# Nanobody mutations against a bacterial cold-shock protein

The target was a bacterial cold-shock protein, a member of a family of small proteins that bind single-stranded nucleic acids.

Target sequence: MSKEQGVVKWFNDAKGFGFIQRETGEDVFVHFRAIQGEGYRSLKEGQAVEFVVTTGDKGLQAEEVTKL

Starting nanobody (VHH) sequence: QVQLVESGGGLVQPGGSLRLSCVASGFTSSDDLIVDYGWFRQAPGKEREGLSKIDADDDGVTSYSDSVKGRFTISRDNAKNTVYLQMNSLKPEDTAVYYCARTEIVPPTGETSDYWGQGTQVTVSS

The site centred on the target's strand residues Phe17, Phe19, Phe29 and His31. Around this aromatic patch lay Phe32 and Arg33 in a helical segment, and loops carrying Asp13, Lys15, Arg41, Asp57 and Lys58. The binder met the site with its three complementarity-determining regions (CDRs) and part of its framework. Residues are numbered sequentially along each chain, not by an antibody scheme.

Nothing was measured in the laboratory: all structures and binding effects were model predictions. Each variant was made from, and compared with, the best design up to that point, called the parent sequence.

## 1. D57N and V61Q

Pairing D57N with V61Q in CDR2 left computed binding about the same, and neither was kept. Binder Asp57 had formed a salt bridge with target Arg33, which the neutral asparagine only grazed. Binder Val61 had rested against target Arg33 and Arg41, whereas glutamine kept the first contact and hydrogen-bonded to Arg41. The loss and the gain may have cancelled, or both may have mattered little.

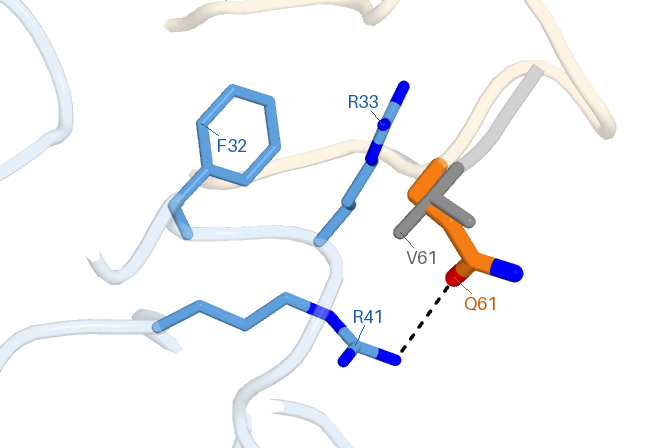
V61Q is shown with the old side chain in gray, the new one in orange, and target Phe32, Arg33 and Arg41 in blue. Dashes in these pictures mark polar contacts in a single prediction; only those that persist from model to model count as bonds in the text.

## 2. P107L

The CDR3 mutation P107L made no appreciable difference to computed binding. Proline had lain against target Phe29 and Lys58, and leucine kept both contacts while also reaching target Gly59 and Gln61. Touching more residues brought no evident benefit, so proline stayed.

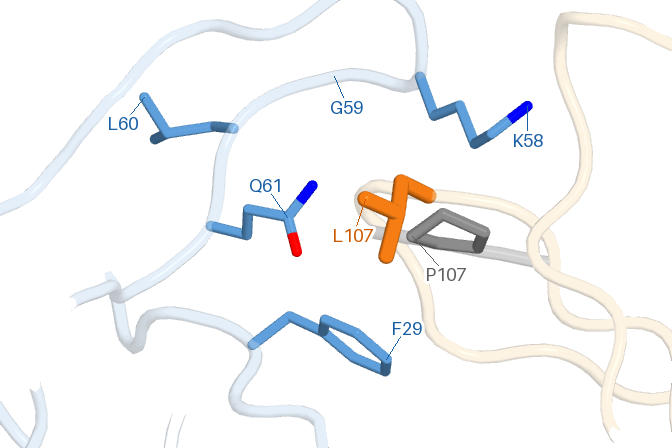
P107L is shown with target Phe29, Lys58, Gly59, Leu60 and Gln61.

## 3. D32Y and D55T

With D32Y in CDR1 and D55T in CDR2, computed binding went up, and this variant became the parent sequence. Binder residue 32 only skimmed target Lys58, before and after. At binder position 55, a salt bridge to target Arg33 gave way to threonine packing against target Phe32, while binder Asp59 picked up a bridge to that arginine. The loop may thus have gained packing while preserving charge pairing, although neither mutation was tested alone.

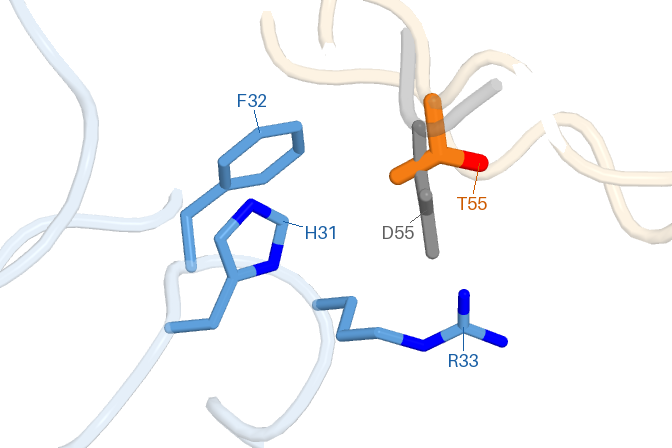
D55T is shown with target His31, Phe32 and Arg33.

## 4. D31R

D31R in CDR1 was predicted to stabilize the complex and was carried forward. The backbone at this position kept its hydrogen bond to target Lys58, and the arginine added a salt bridge to target Asp57. Binder Tyr32 also settled against that aspartate. Replacing a negative charge with a long, positive side chain near an acidic target residue plausibly explained the gain.

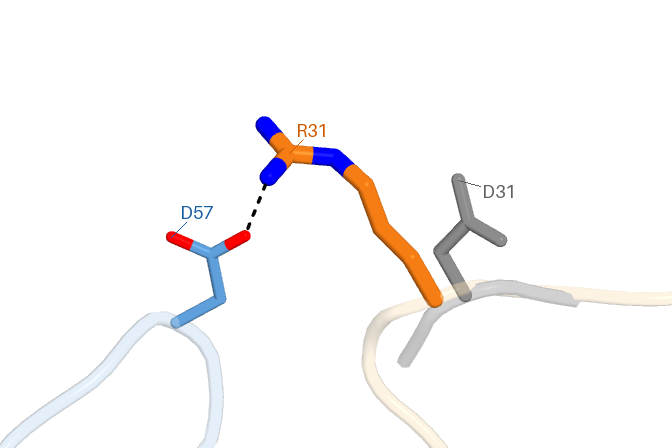
D31R is shown with target Asp57.

## 5. I34Y

Computed binding held roughly steady with I34Y in CDR1, so the parent sequence stood. Isoleucine had contacted target Phe29, His31 and Lys58. Tyrosine retained these, reached target Arg33 and hydrogen-bonded to target Gln61. The contacts did not explain why these additions brought no advantage.

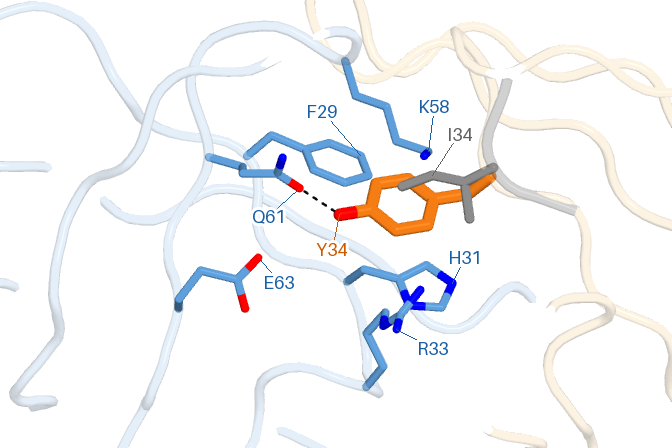
I34Y is shown with target Phe29, His31, Arg33, Lys58 and Gln61.

## 6. I105Q

I105Q in CDR3 sent computed binding down sharply and was discarded. Isoleucine had packed against target Phe17 and Phe29. Glutamine still met both rings and even added a hydrogen bond to the backbone of target Lys15. An amide gives up favorable contacts with water when it sits against aromatic rings, and the new bond probably could not repay that cost.

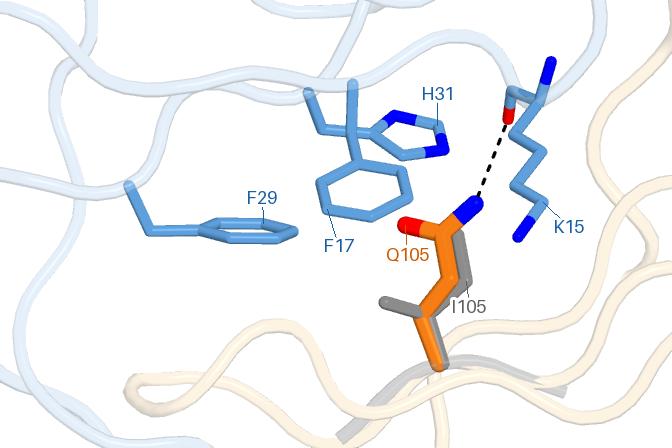
I105Q is shown with target Lys15, Phe17, Phe29 and His31.

## 7. K53D

The charge reversal K53D in CDR2 was predicted to destabilize the complex greatly, so lysine remained. It had hydrogen-bonded to the backbone of target Asp13 and lain along target Gly16 and Phe32. The variant could not be placed reliably on the target, leaving its contacts unknown. A short, negative aspartate would presumably lack both the reach and the hydrogen-bond donor that lysine supplied.

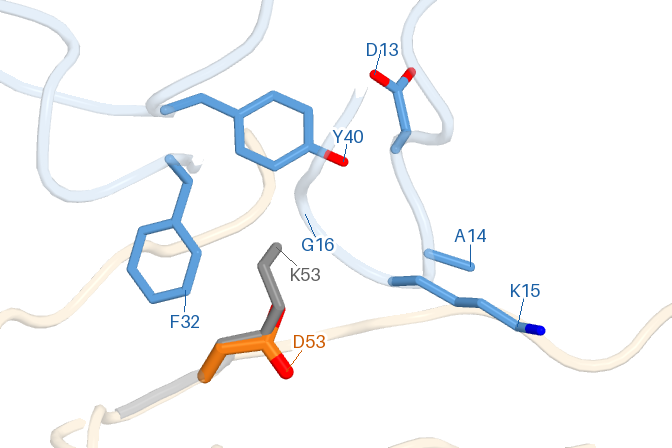
K53D is overlaid on the earlier design's pose, with target Asp13, Lys15, Gly16 and Phe32.

## 8. Y32F and I105D

Computed binding went far down when Y32F in CDR1 accompanied I105D in CDR3, and both were dropped. In the parent sequence, binder Tyr32 had touched target Asp57, and binder Ile105 had covered target Phe17 and Phe29. No trustworthy arrangement emerged for the variant. Given I105Q, placing a charge against the rings was the likelier cause, but the two effects could not be separated.

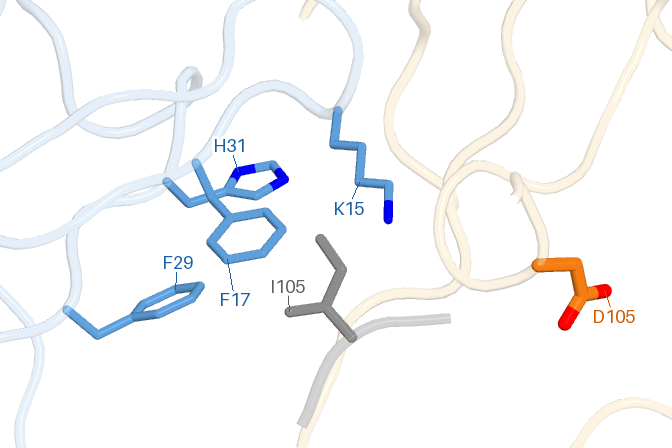
I105D is overlaid on the earlier design's pose, with target Lys15, Phe17, Phe29 and His31.

## 9. I105T

I105T was predicted to destabilize the complex and was not kept. Threonine preserved the contacts with target Phe17 and Phe29. Elsewhere, binder Pro108 met target Leu60, while binder Thr112 lost its hydrogen bond to target Lys15. Threonine is branched like isoleucine but smaller and more polar, so it probably covered the rings less well. The shared branching might explain why it cost less than glutamine.

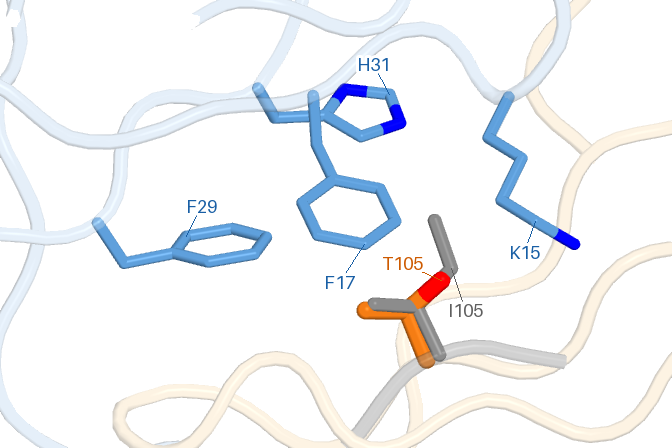
I105T is shown with target Lys15, Phe17, Phe29 and His31.

## 10. D36N and I105W

Together, D36N in CDR1 and I105W in CDR3 drove computed binding steeply down, leaving the parent sequence in place. Binder Asp36 had hydrogen-bonded to target His31, and binder Ile105 had sat against target Phe17 and Phe29. The variant's placement was too uncertain to read contacts from. Tryptophan may have been too bulky, asparagine may have partnered the histidine less well, or both.

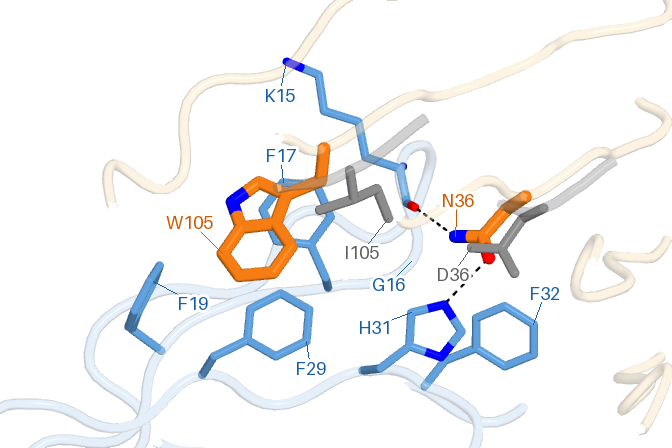
D36N and I105W are shown with target Phe17, Phe19, Phe29, His31 and Phe32.

## 11. T55L

Computed binding went down with T55L in CDR2, so threonine was retained. Where threonine had touched target Phe32, leucine leaned on target Arg33, and binder Asp57 and Asp59 both lost their salt bridges to that arginine. The larger side chain seemed to disturb the charge pairing. New contacts from binder Lys53 to target Lys15 and binder Val61 to target Phe32 apparently did not compensate.

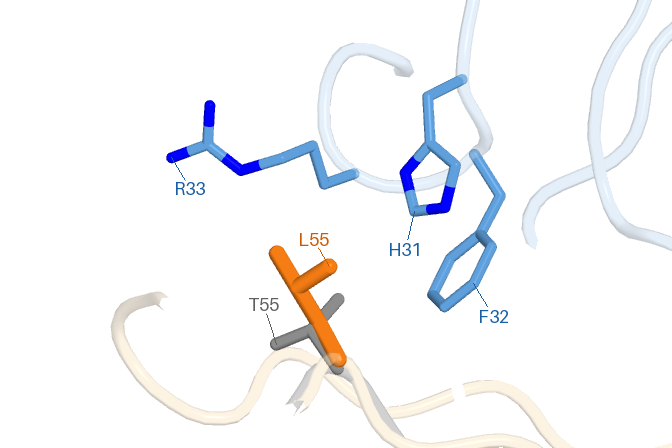
T55L is shown with target His31, Phe32 and Arg33.

## 12. P107Q and G110Y

The CDR3 pair P107Q and G110Y left the predicted stability of the complex essentially unchanged and was not adopted. Glutamine kept proline's contact with target Lys58 but lost target Phe29. Tyrosine packed against target Phe19 and Phe29, where glycine had scarcely reached the aromatic patch, so one mutation may have offset the other.

CDR1 contacts shifted too. Binder Tyr32 hydrogen-bonded to target Asp57 and met target Lys58, while binder Ile34 lost that lysine and binder Arg31 brought its own positive charge close to it.

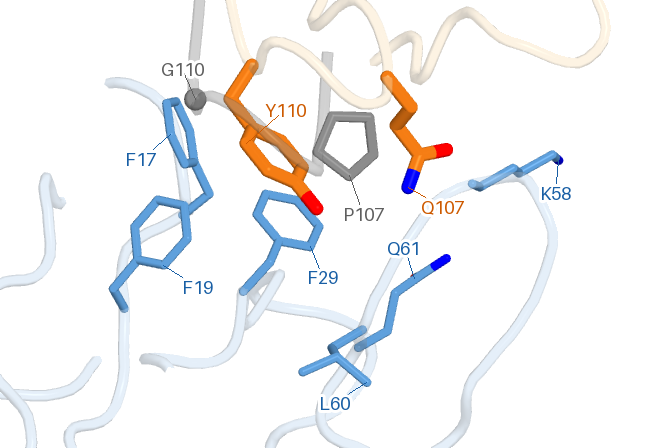
P107Q and G110Y are shown with target Phe17, Phe19, Phe29 and Lys58.

## 13. I34L

I34L in CDR1 had little effect on computed binding, and isoleucine stayed. Leucine touched the same target residues, Phe29, His31 and Lys58. Taken with I34Y, this suggested that the position accepted sizeable hydrophobic side chains of several shapes.

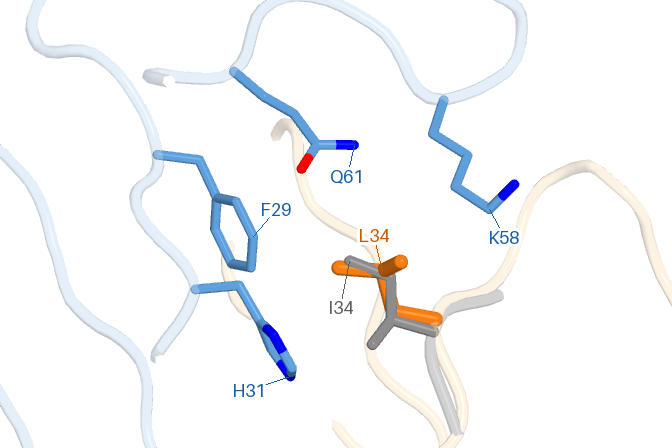
I34L is shown with target Phe29, His31, Lys58 and Gln61.

## 14. T55F and V61M

Combining T55F and V61M in CDR2 was predicted to destabilize the complex, and neither was carried forward. Phenylalanine contacted target His31 and Arg33 instead of Phe32, while methionine kept valine's contacts with target Arg33 and Arg41. Binder Lys53 gained contacts with target Ala14 and Lys15. However, binder Asp57 and Asp59 lost their bridges to target Arg33, and binder Ser63 lost its hydrogen bond to the backbone of target Arg41. The resemblance to T55L pointed to bulk at position 55, without ruling out the methionine.

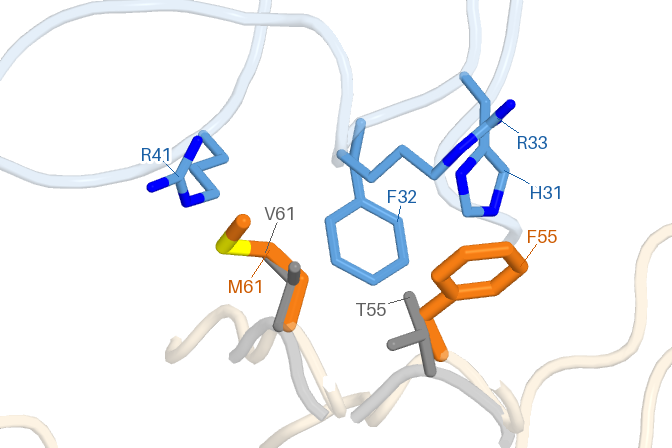
T55F and V61M are shown with target His31, Phe32, Arg33 and Arg41.

## 15. P108V

Computed binding went up with P108V in CDR3, which entered the parent sequence. Proline had rested on target Lys58, whereas valine only brushed target Phe19, Lys58 and Gly59. Farther away, binder Lys53 gained contact with target Lys15. These changes did not clearly explain the gain, although removing proline's backbone constraint might have let the loop sit more comfortably.

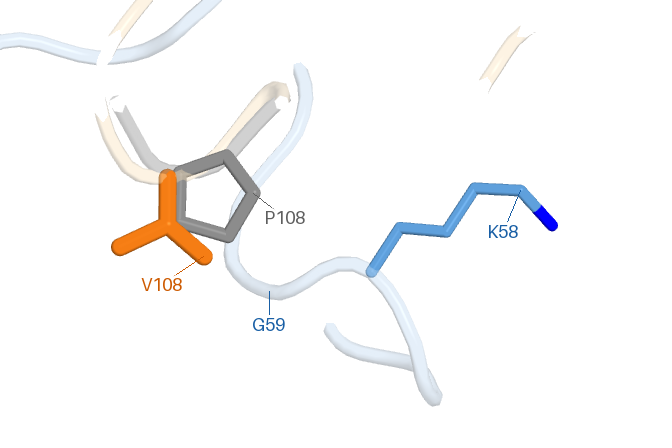
P108V is shown with target Lys58 and Gly59.

## 16. P107Y

P107Y in CDR3 was predicted to destabilize the complex severely and was rejected. Tyrosine gave up proline's contacts with target Phe29 and Lys58, instead touching target Gly56 and hydrogen-bonding to target Gln61. Binder Ile34 also lost target Lys58, though binder Val108 gained it and binder Asp36 met target Phe32. The large ring probably did not fit where proline had. Because the neighboring proline was already gone, unlike in earlier variants here, lost loop rigidity may also have contributed.

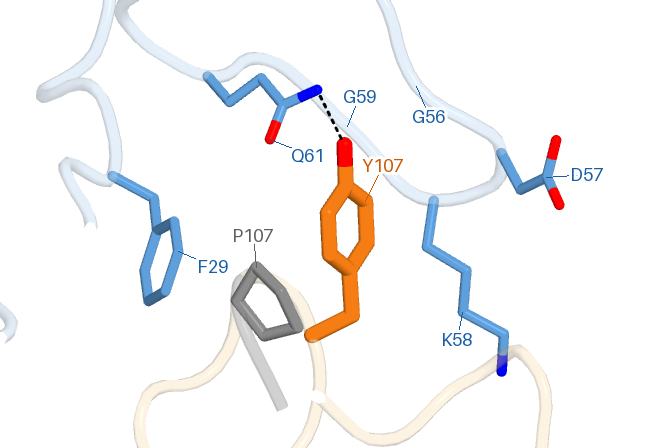
P107Y is shown with target Phe29, Gly56, Lys58 and Gln61.

## 17. T103I

With T103I in CDR3, computed binding went up, and the mutation was kept. Threonine had made no consistent contact with the target, but isoleucine packed against target Lys15. Binder Thr55 also gained contact with target Arg33. Lysine carries a hydrocarbon stretch beneath its charged tip, which likely suited a nonpolar neighbor.

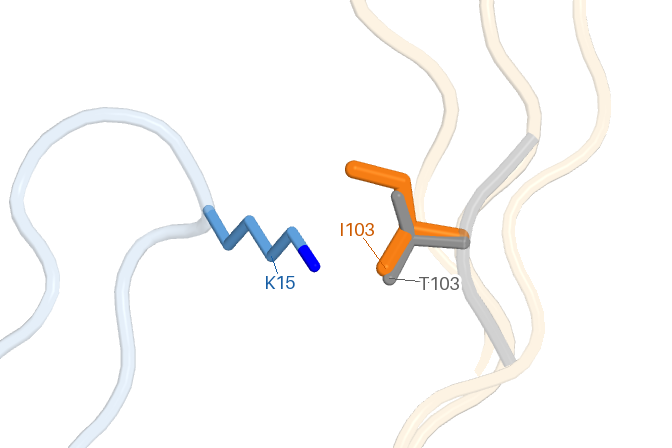
T103I is shown with target Lys15.

## The best design

The best design carried D31R, D32Y, D55T, T103I and P108V. Its computed binding was far above that of the starting sequence, and its interface was predicted with confidence.

Final sequence: QVQLVESGGGLVQPGGSLRLSCVASGFTSSRYLIVDYGWFRQAPGKEREGLSKITADDDGVTSYSDSVKGRFTISRDNAKNTVYLQMNSLKPEDTAVYYCARIEIVPVTGETSDYWGQGTQVTVSS

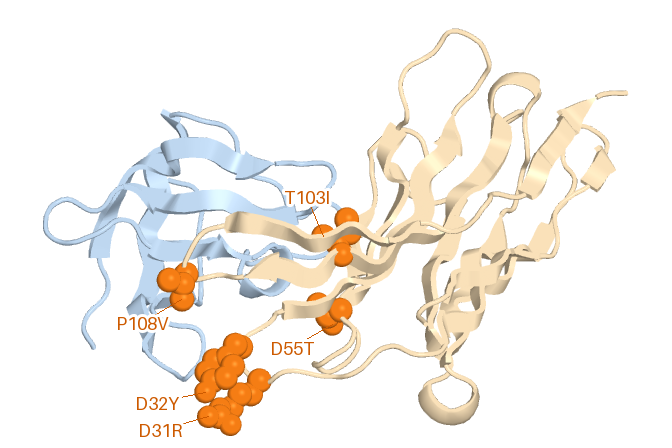
The whole final complex is shown with the target in pale blue, the binder in pale orange, and side chains that differ from the start as orange spheres.

## What this target wants from a binder

The predictions favored nonpolar cover for the aromatic patch. Binder Ile105, against target Phe17 and Phe29, was the clearest case. Binder position 34 accepted isoleucine, leucine or tyrosine, while position 107 suited proline, or leucine when Pro108 was present. Valine was preferred to proline at 108, for uncertain reasons.

Around that patch, the favored design matched the target's polar groups. Binder Arg31 paired with target Asp57, binder Lys53 reached the backbone of target Asp13, and binder Asp36 hydrogen-bonded to target His31. Target Lys15 received packing from binder Ile103, a hydrogen bond from binder Thr112 and a salt bridge from binder Asp114, though the last two positions were never varied. A compact threonine at binder position 55 suited target Phe32 and Arg33.

The predictions argued against polar side chains at binder position 105, aspartate at 53, bulky residues at 55 and tyrosine at 107. Tryptophan at 105 was also suspect, though tested only alongside D36N. Overall, they favored side chains whose size and polarity matched the facing surface over those that simply made more contacts.